Tuning a nanobody against a PD(D/E)XK endonuclease domain

The starting design was a 124-residue nanobody that sat with all three CDR loops against a PD(D/E)XK endonuclease domain-containing protein from a Flammeovirgaceae bacterium. All structures and effects on binding described here were computed with a model rather than measured.

Target sequence: MTTIRKGRIGELEVTQDLLKKGWNVYSPVVDDHGIDLVAEKGNITHHIQVKTKRPSKGKTSIEVVIRIPSKADYLAVPLAMHKCVCYIPVDVSVESFKNKKSIALAFKKSKNGQVVDRNWYEDYLELPE

Starting nanobody: QVQLVESGGGLVQAGGSLKVSCAASGRTFKTATYAWFRQAPGKEREFVSGIAPFGSTDYADSVKGRFTISRDNTKNTVSLQMDSLKPEDTAVYYCAATRRGSSSWENEDAMQYWGQGTQVTVSS

Predicted structure:
Amino acid sequence: MTTIRKGRIGELEVTQDLLKKGWNVYSPVVDDHGIDLVAEKGNITHHIQVKTKRPSKGKTSIEVVIRIPSKADYLAVPLAMHKCVCYIPVDVSVESFKNKKSIALAFKKSKNGQVVDRNWYEDYLELPE
Amino acid sequence: QVQLVESGGGLVQAGGSLKVSCAASGRTFKTATYAWFRQAPGKEREFVSGIAPFGSTDYADSVKGRFTISRDNTKNTVSLQMDSLKPEDTAVYYCAATRRGSSSWENEDAMQYWGQGTQVTVSS
């Protein structure tokens, strides 16, 4: 499967998730590098870049890279193995770094009921209304 | 819907320290940018400090090195530790939040939600 087709499939997965959640979804007429979709609900508009990840079996987290500057408000990360899409805010406090910021999305919580302050994927399943 | 409630204001002597806190409610606490603004009597409200969802911070020049912003995602709180306080720091301190990723946090017009404010008074 080509890189172009993989990218389009990711956009369709995000579009499906957003439509199920009641968002209007729009695509750019011109390839504007950095914005793949626009989501709209009421007076709220979010510019979205889709990041397709395919983690290896057994991994407990994935790395998500936020490039700065970015035109996007959110990165949408489809996670096929969890049948969901994560919506990661683009960090707007960019003035200290002009390159990128890396975060880890974690898949597994502690079995002992410990609360650990990690970026749990379950905390990013909603695009803010 | 985000609701913001400040606490921890009070009277303190110059050179002292005070911590103000902002309790945030709502489903999207982790994804919001938070900022503190302040307004002294007869002056316009001004930016003090901001904190982004993944921990990046910024400060007004007048408070750098003296104030520290932090967030606790477990407790849904944002705090501002204010050290080496001066009479010029006397103001009502407001907690504000936005979920708009492309907005400058120094611009109060970008903030979607505001708290009621808490008074900080620094005596000579």

Numbering runs sequentially along each chain and follows no antibody scheme. In the binder's CDR2, Phe54 nestled among the target's Ile66, Ile88, Pro89, Ile103 and Tyr124. In CDR1, Arg27 and Lys30 formed salt bridges with target Glu126 and Asp123, respectively, while in CDR3, Arg99 lay against target Pro128 and Trp105 against target Ser93. Each mutant was built on the running best, initially this design.

The first mutant was T31Q/A52Y. Binder Thr31 had rested against target Tyr124, and binder Ala52 against target Asp91. Once T31Q/A52Y was made, the predicted interaction with the target was strengthened, and this became the running best. The new Gln31 hydrogen-bonded to the backbone of target Tyr87 and Glu126 and touched Pro89, Tyr124 and Pro128, while Tyr52 spread across target Asp91, Val92 and Ser93. Both larger side chains apparently reached surface their predecessors missed, though neither can be credited alone.

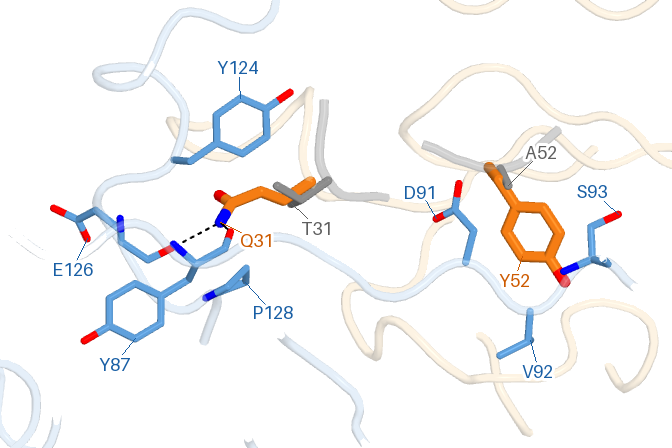
T31Q/A52Y near target Tyr87, Asp91, Ser93 and Glu126, with old side chains in gray, new ones in orange and target residues in blue. Only one of the repeated predictions is pictured each time, with dashes for its possible hydrogen bonds; the text follows the consensus of the predictions, so the two can differ.

F54Y/R99K altered binder Phe54, in its largely hydrophobic pocket, and binder Arg99, which touched target Pro128 and made a backbone hydrogen bond to target Tyr74. With F54Y/R99K, the binder was expected to bind far less tightly, and the pair was dropped. No reliable pose emerged. Burying a tyrosine hydroxyl among isoleucines could be costly, but the lysine may also have contributed.

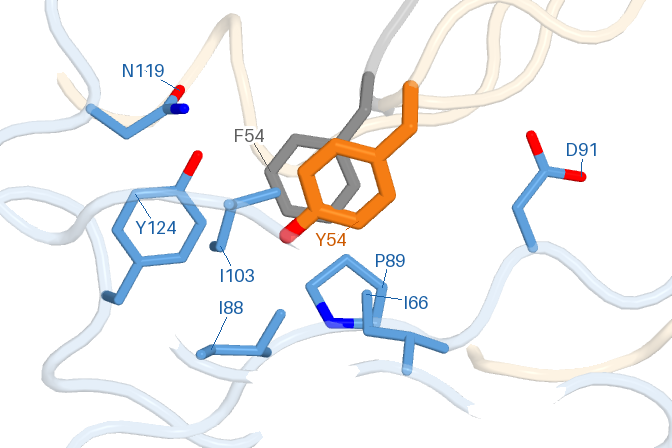
F54Y among target Ile66, Ile88, Pro89, Ile103 and Tyr124.

Y52V/S103T replaced binder Tyr52, which covered target Asp91 through Ser93, and binder Ser103, which grazed target Val92. The change did not appreciably alter predicted affinity, so the running best stood. Val52 retained only the contact with target Asp91, and Thr103 found no steady partner. A compact nonpolar side chain may be adequate at position 52, at least alongside this threonine.

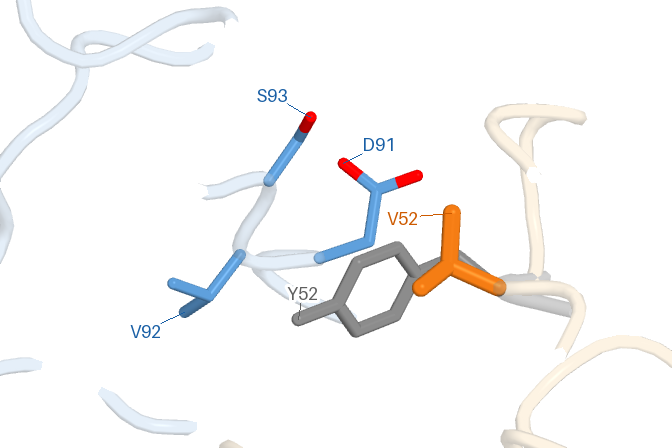
Y52V beside target Asp91, Val92 and Ser93.

G101D added a side chain to binder Gly101, which lightly brushed target Asp73, Tyr74 and the stretch from Val90 to Val92. The resulting nanobody was modelled as a much looser binder than the running best and was set aside. It could not be placed on the target with confidence. A carboxylate squeezed in near target Asp73 and Asp91 would plausibly be repelled.

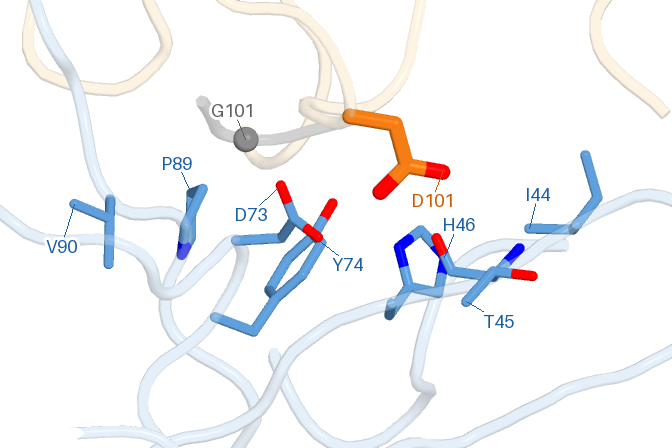
G101D laid onto the earlier design's pose, near target His46, Asp73, Tyr74 and Val90.

Q31I/F54R exchanged binder Gln31, with its hydrogen bonds to the target backbone, and binder Phe54, with its contacts to the target's isoleucines. This variant was predicted to bind far worse and was not kept. The model settled on no trustworthy complex. Either substitution could have been responsible: an isoleucine side chain cannot hydrogen-bond, and arginine would bring a charge into a greasy pocket.

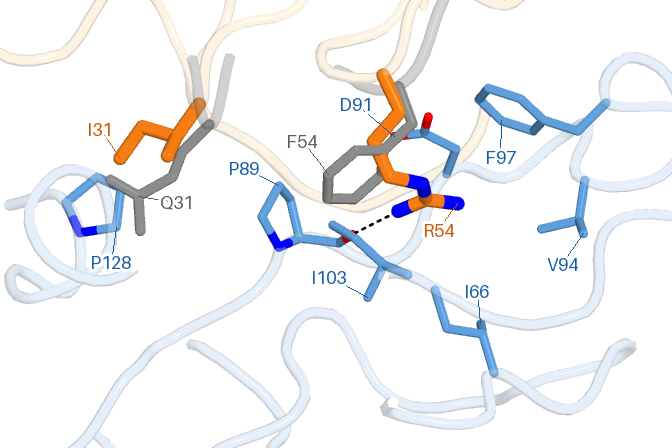
Q31I/F54R with target Ile66, Pro89, Asp91, Ile103 and Pro128.

R99Y changed binder Arg99, the neighbor of target Pro128 and Tyr74. By the prediction, R99Y was likely an improvement, and it joined the running best. Tyr99 kept the same backbone hydrogen bond to target Tyr74 and the same contact with Pro128, so the contacts do not explain the gain. One possibility is that aromatic rings stack particularly well against proline.

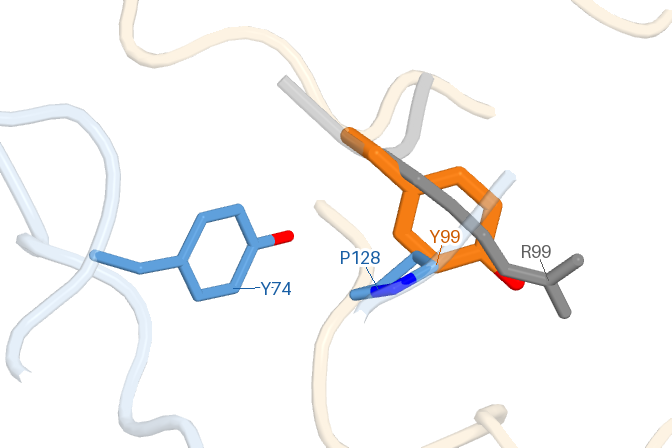
R99Y next to target Tyr74 and Pro128.

T28R/F54M involved binder Thr28, which also leaned on target Pro128, and the pocket residue Phe54. Once these substitutions were made, the computed interaction was undermined, and neither was retained. Arg28 still touched target Pro128, but Met54 lost target Ile66, Ile88, Ile103 and Asn119. New contacts elsewhere, including hydrogen bonds from binder Ser56 to target Asp91, evidently did not compensate. Poorer filling of the pocket is the likeliest cause, although it was not isolated.

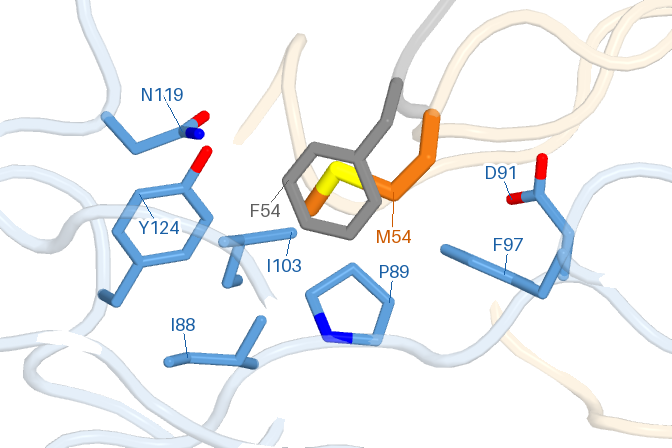
F54M with target Ile88, Pro89, Asp91, Ile103 and Tyr124.

Y52N put a small amide in place of the binder ring lying across target Asp91, Val92 and Ser93. With Y52N, the binder was expected to bind much less tightly, so tyrosine stayed. Asn52 touched target Asp91 and Val94, and some contacts formed elsewhere, but binder Phe54 lost its hold on target Ile88 and Asp91. Since valine had been tolerated, the trouble was probably polarity or a shift of the loop rather than smaller size.

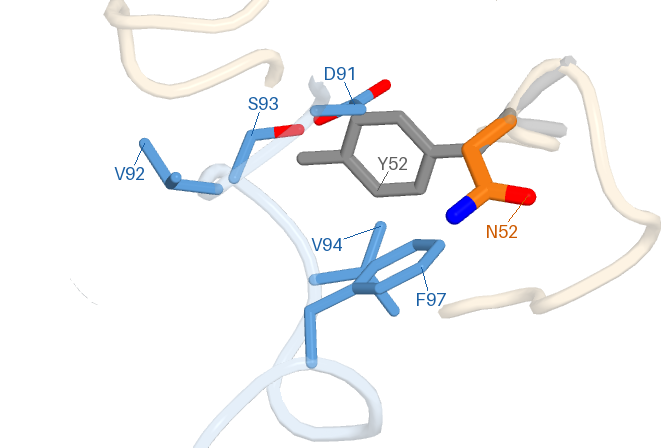
Y52N near target Asp91, Val92, Ser93 and Val94.

K30W/P53R replaced binder Lys30, then salt-bridged to target Asp117 and Asp123 and hydrogen-bonded to the Arg118 backbone, and binder Pro53, which sat on target Pro89. The change sharply decreased predicted affinity and was discarded. With no dependable pose to inspect, I can only suggest that it removed useful charge pairing, loosened the turn presenting binder Phe54, or both.

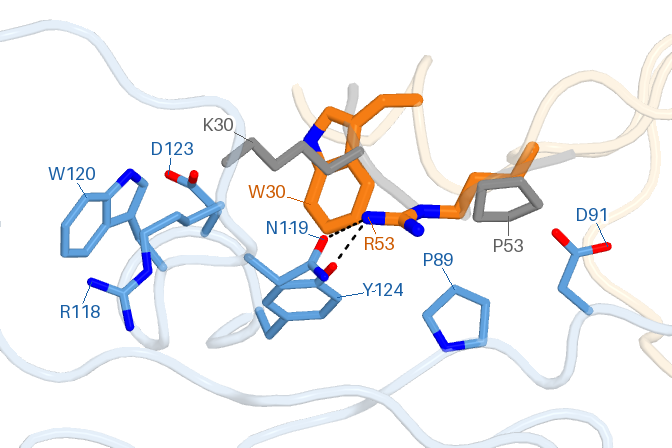
K30W/P53R with target Pro89, Arg118, Asp123 and Tyr124.

K30N/Q31W changed that same binder lysine together with Gln31, which bonded to the backbone of target Tyr87 and Glu126. When it was evaluated, the result was a far looser predicted binder than the running best, which remained in place. Its position on the target was uncertain. Asparagine cannot form a salt bridge, and tryptophan probably cannot reproduce glutamine's hydrogen bonds in the same space.

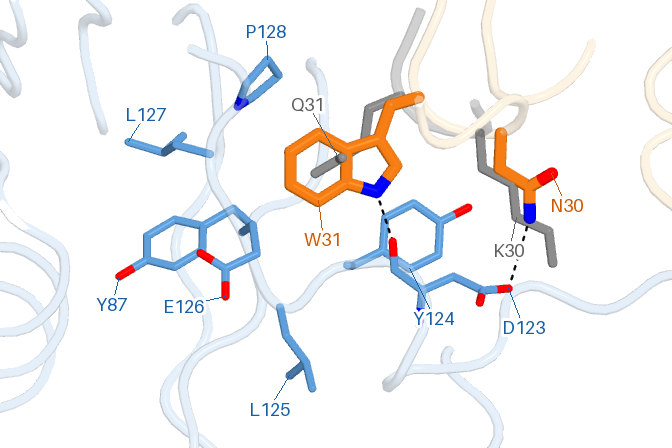
K30N/Q31W with target Tyr87, Asp123, Tyr124, Glu126 and Pro128.

S56G removed the side chain of binder Ser56, which hydrogen-bonded to target Lys101. The S56G variant probably bound better, according to the model, and was carried forward. Gly56 merely skimmed target Ser93, so direct contacts offer no explanation. Glycine's backbone freedom may have let CDR2 settle more comfortably.

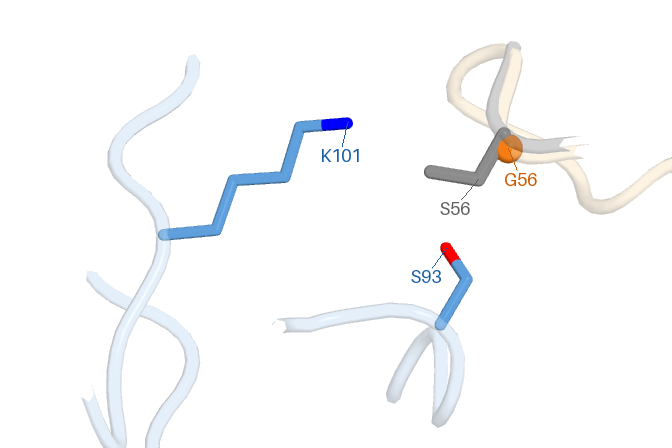
S56G near target Ser93 and Lys101.

F54L altered only binder Phe54, whose partners included target Ile66, Ile88, Pro89, Ile103, Asn119 and Tyr124. The computation made F54L a likely major setback, and phenylalanine was kept. Leu54 preserved backbone hydrogen bonds to target Asp91 and Lys101 but packed only against Asp91. Hydrophobic character alone thus seemed insufficient, and the pocket apparently needed the reach and flat shape of the ring.

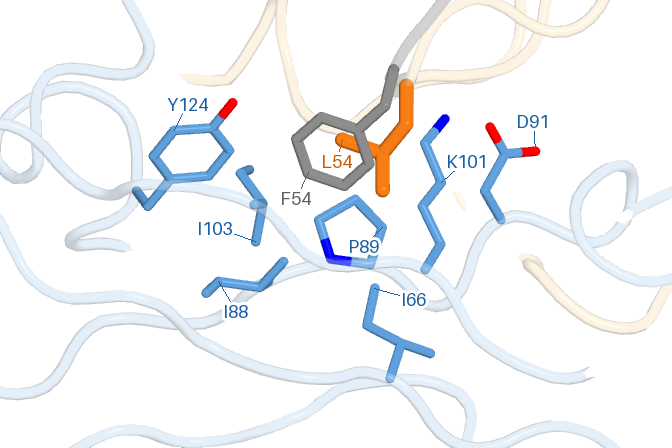
F54L among target Ile66, Ile88, Asp91, Ile103 and Tyr124.

E108P changed binder Glu108, a CDR3 residue with no lasting target contact. Once E108P was made, the predicted interaction was preserved much as in the running best, and it was not adopted. Pro108 had no steady contact either, which suggests that neither charge nor flexibility mattered much there.

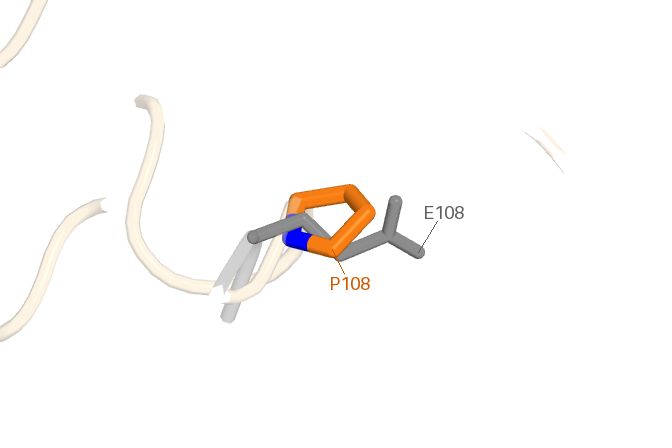
E108P, with no target residue close enough to be drawn.

R100Y/G101T replaced binder Arg100, which had no stable partner, and binder Gly101, which lay at the edge of contact with target Asp73 and Val90 through Val92. With this pair, the binder was expected to bind more tightly, and it became the running best. Tyr100 hydrogen-bonded to the backbone of target Thr45 and rested on His46 and Asp73. Thr101 hydrogen-bonded to the backbone of target Val90 and paired backbone to backbone with target Val92, while binder Ser102 gained packing against Val90. Either substitution may have driven the gain, but position 101 clearly had room for a side chain, hinting that aspartate's problem had been its charge.

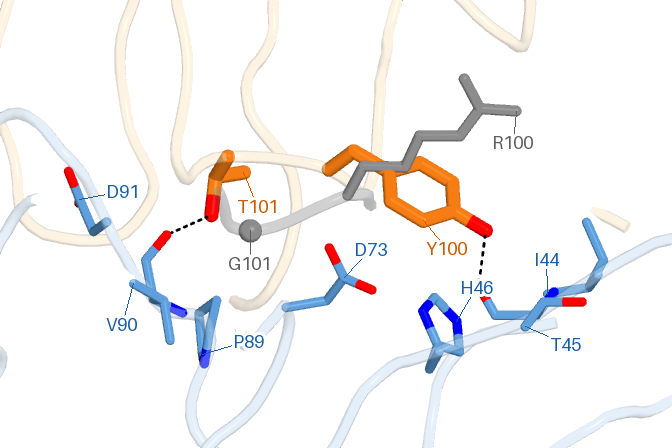
R100Y/G101T with target Thr45, His46, Asp73 and Val90.

E108P/Y113D combined the proline at noncontacting position 108 with replacement of binder Tyr113, which hydrogen-bonded to the backbone of target Glu129. The change decreased computed affinity and was rejected. Asp113 made no steady contact, binder Arg27 lost its salt bridge, and binder Thr101 and Ser102 lost their backbone pairing with the target. Because E108P alone had been neutral in the preceding running best, suspicion falls on Y113D, which put a negative charge near the target's acidic C terminus.

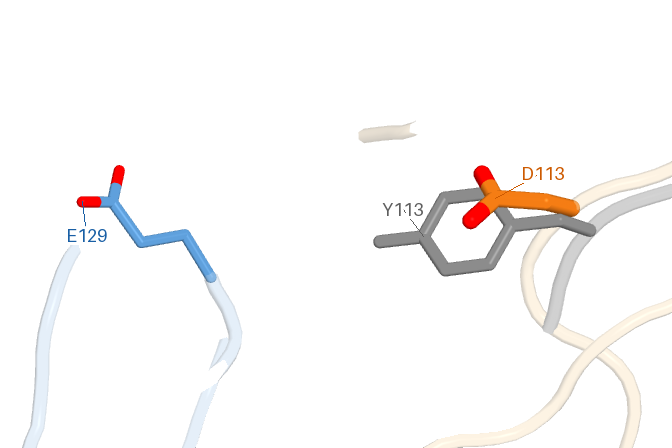
Y113D beside target Glu129.

R27Y replaced binder Arg27, which lay against target Glu126 and formed a salt bridge with it. The resulting nanobody was predicted to be about as tight a binder as the running best, so arginine stayed. Tyr27 only grazed target Asp123. The salt bridge presumably contributed little, as is common for ion pairs exposed to water.

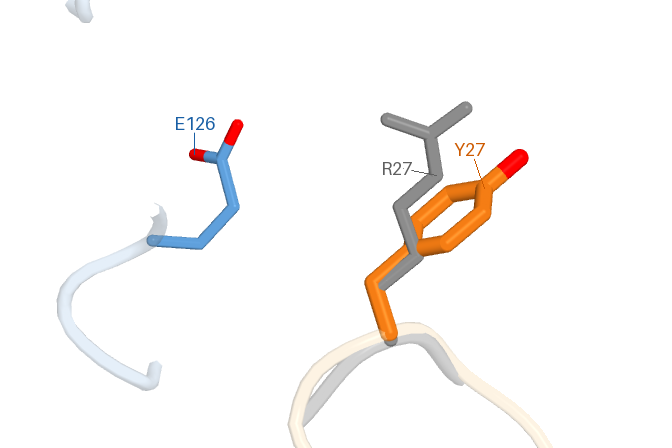
R27Y beside target Glu126.

The best design overall carried T31Q/A52Y/S56G/R99Y/R100Y/G101T. It was predicted to bind far better than the starting nanobody, and its interface was modelled with confidence.

Final sequence: QVQLVESGGGLVQAGGSLKVSCAASGRTFKQATYAWFRQAPGKEREFVSGIYPFGGTDYADSVKGRFTISRDNTKNTVSLQMDSLKPEDTAVYYCAATYYTSSSWENEDAMQYWGQGTQVTVSS

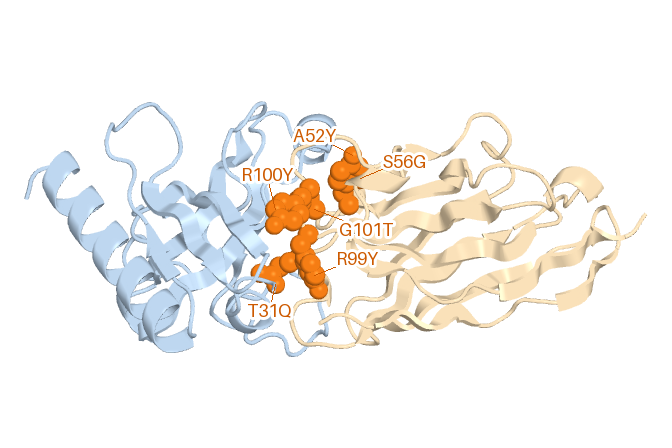
The whole final complex, with the target in pale blue, the binder in pale orange and the side chains that differ from the start as orange spheres.

For this target, the predictions favor a phenylalanine at binder position 54, filling the pocket formed by target Ile66, Ile88, Pro89, Ile103 and Tyr124. Every mutant that replaced it fared worse, although only leucine was tested alone. Around it they favor tyrosine or perhaps valine at 52, glycine at 56 and, on less direct evidence, proline at 53. In CDR1 they favor Lys30 facing target Asp123 and Gln31 reaching the target backbone. In CDR3 they favor Tyr99 against target Pro128, Tyr100 together with a small, neutral hydrogen-bonding residue such as threonine at 101, and retention of Tyr113. They argue against asparagine at 52 and against aspartate at 101 and probably 113, where the nearby target surface is acidic. Binder positions 27 and 108 appeared more forgiving.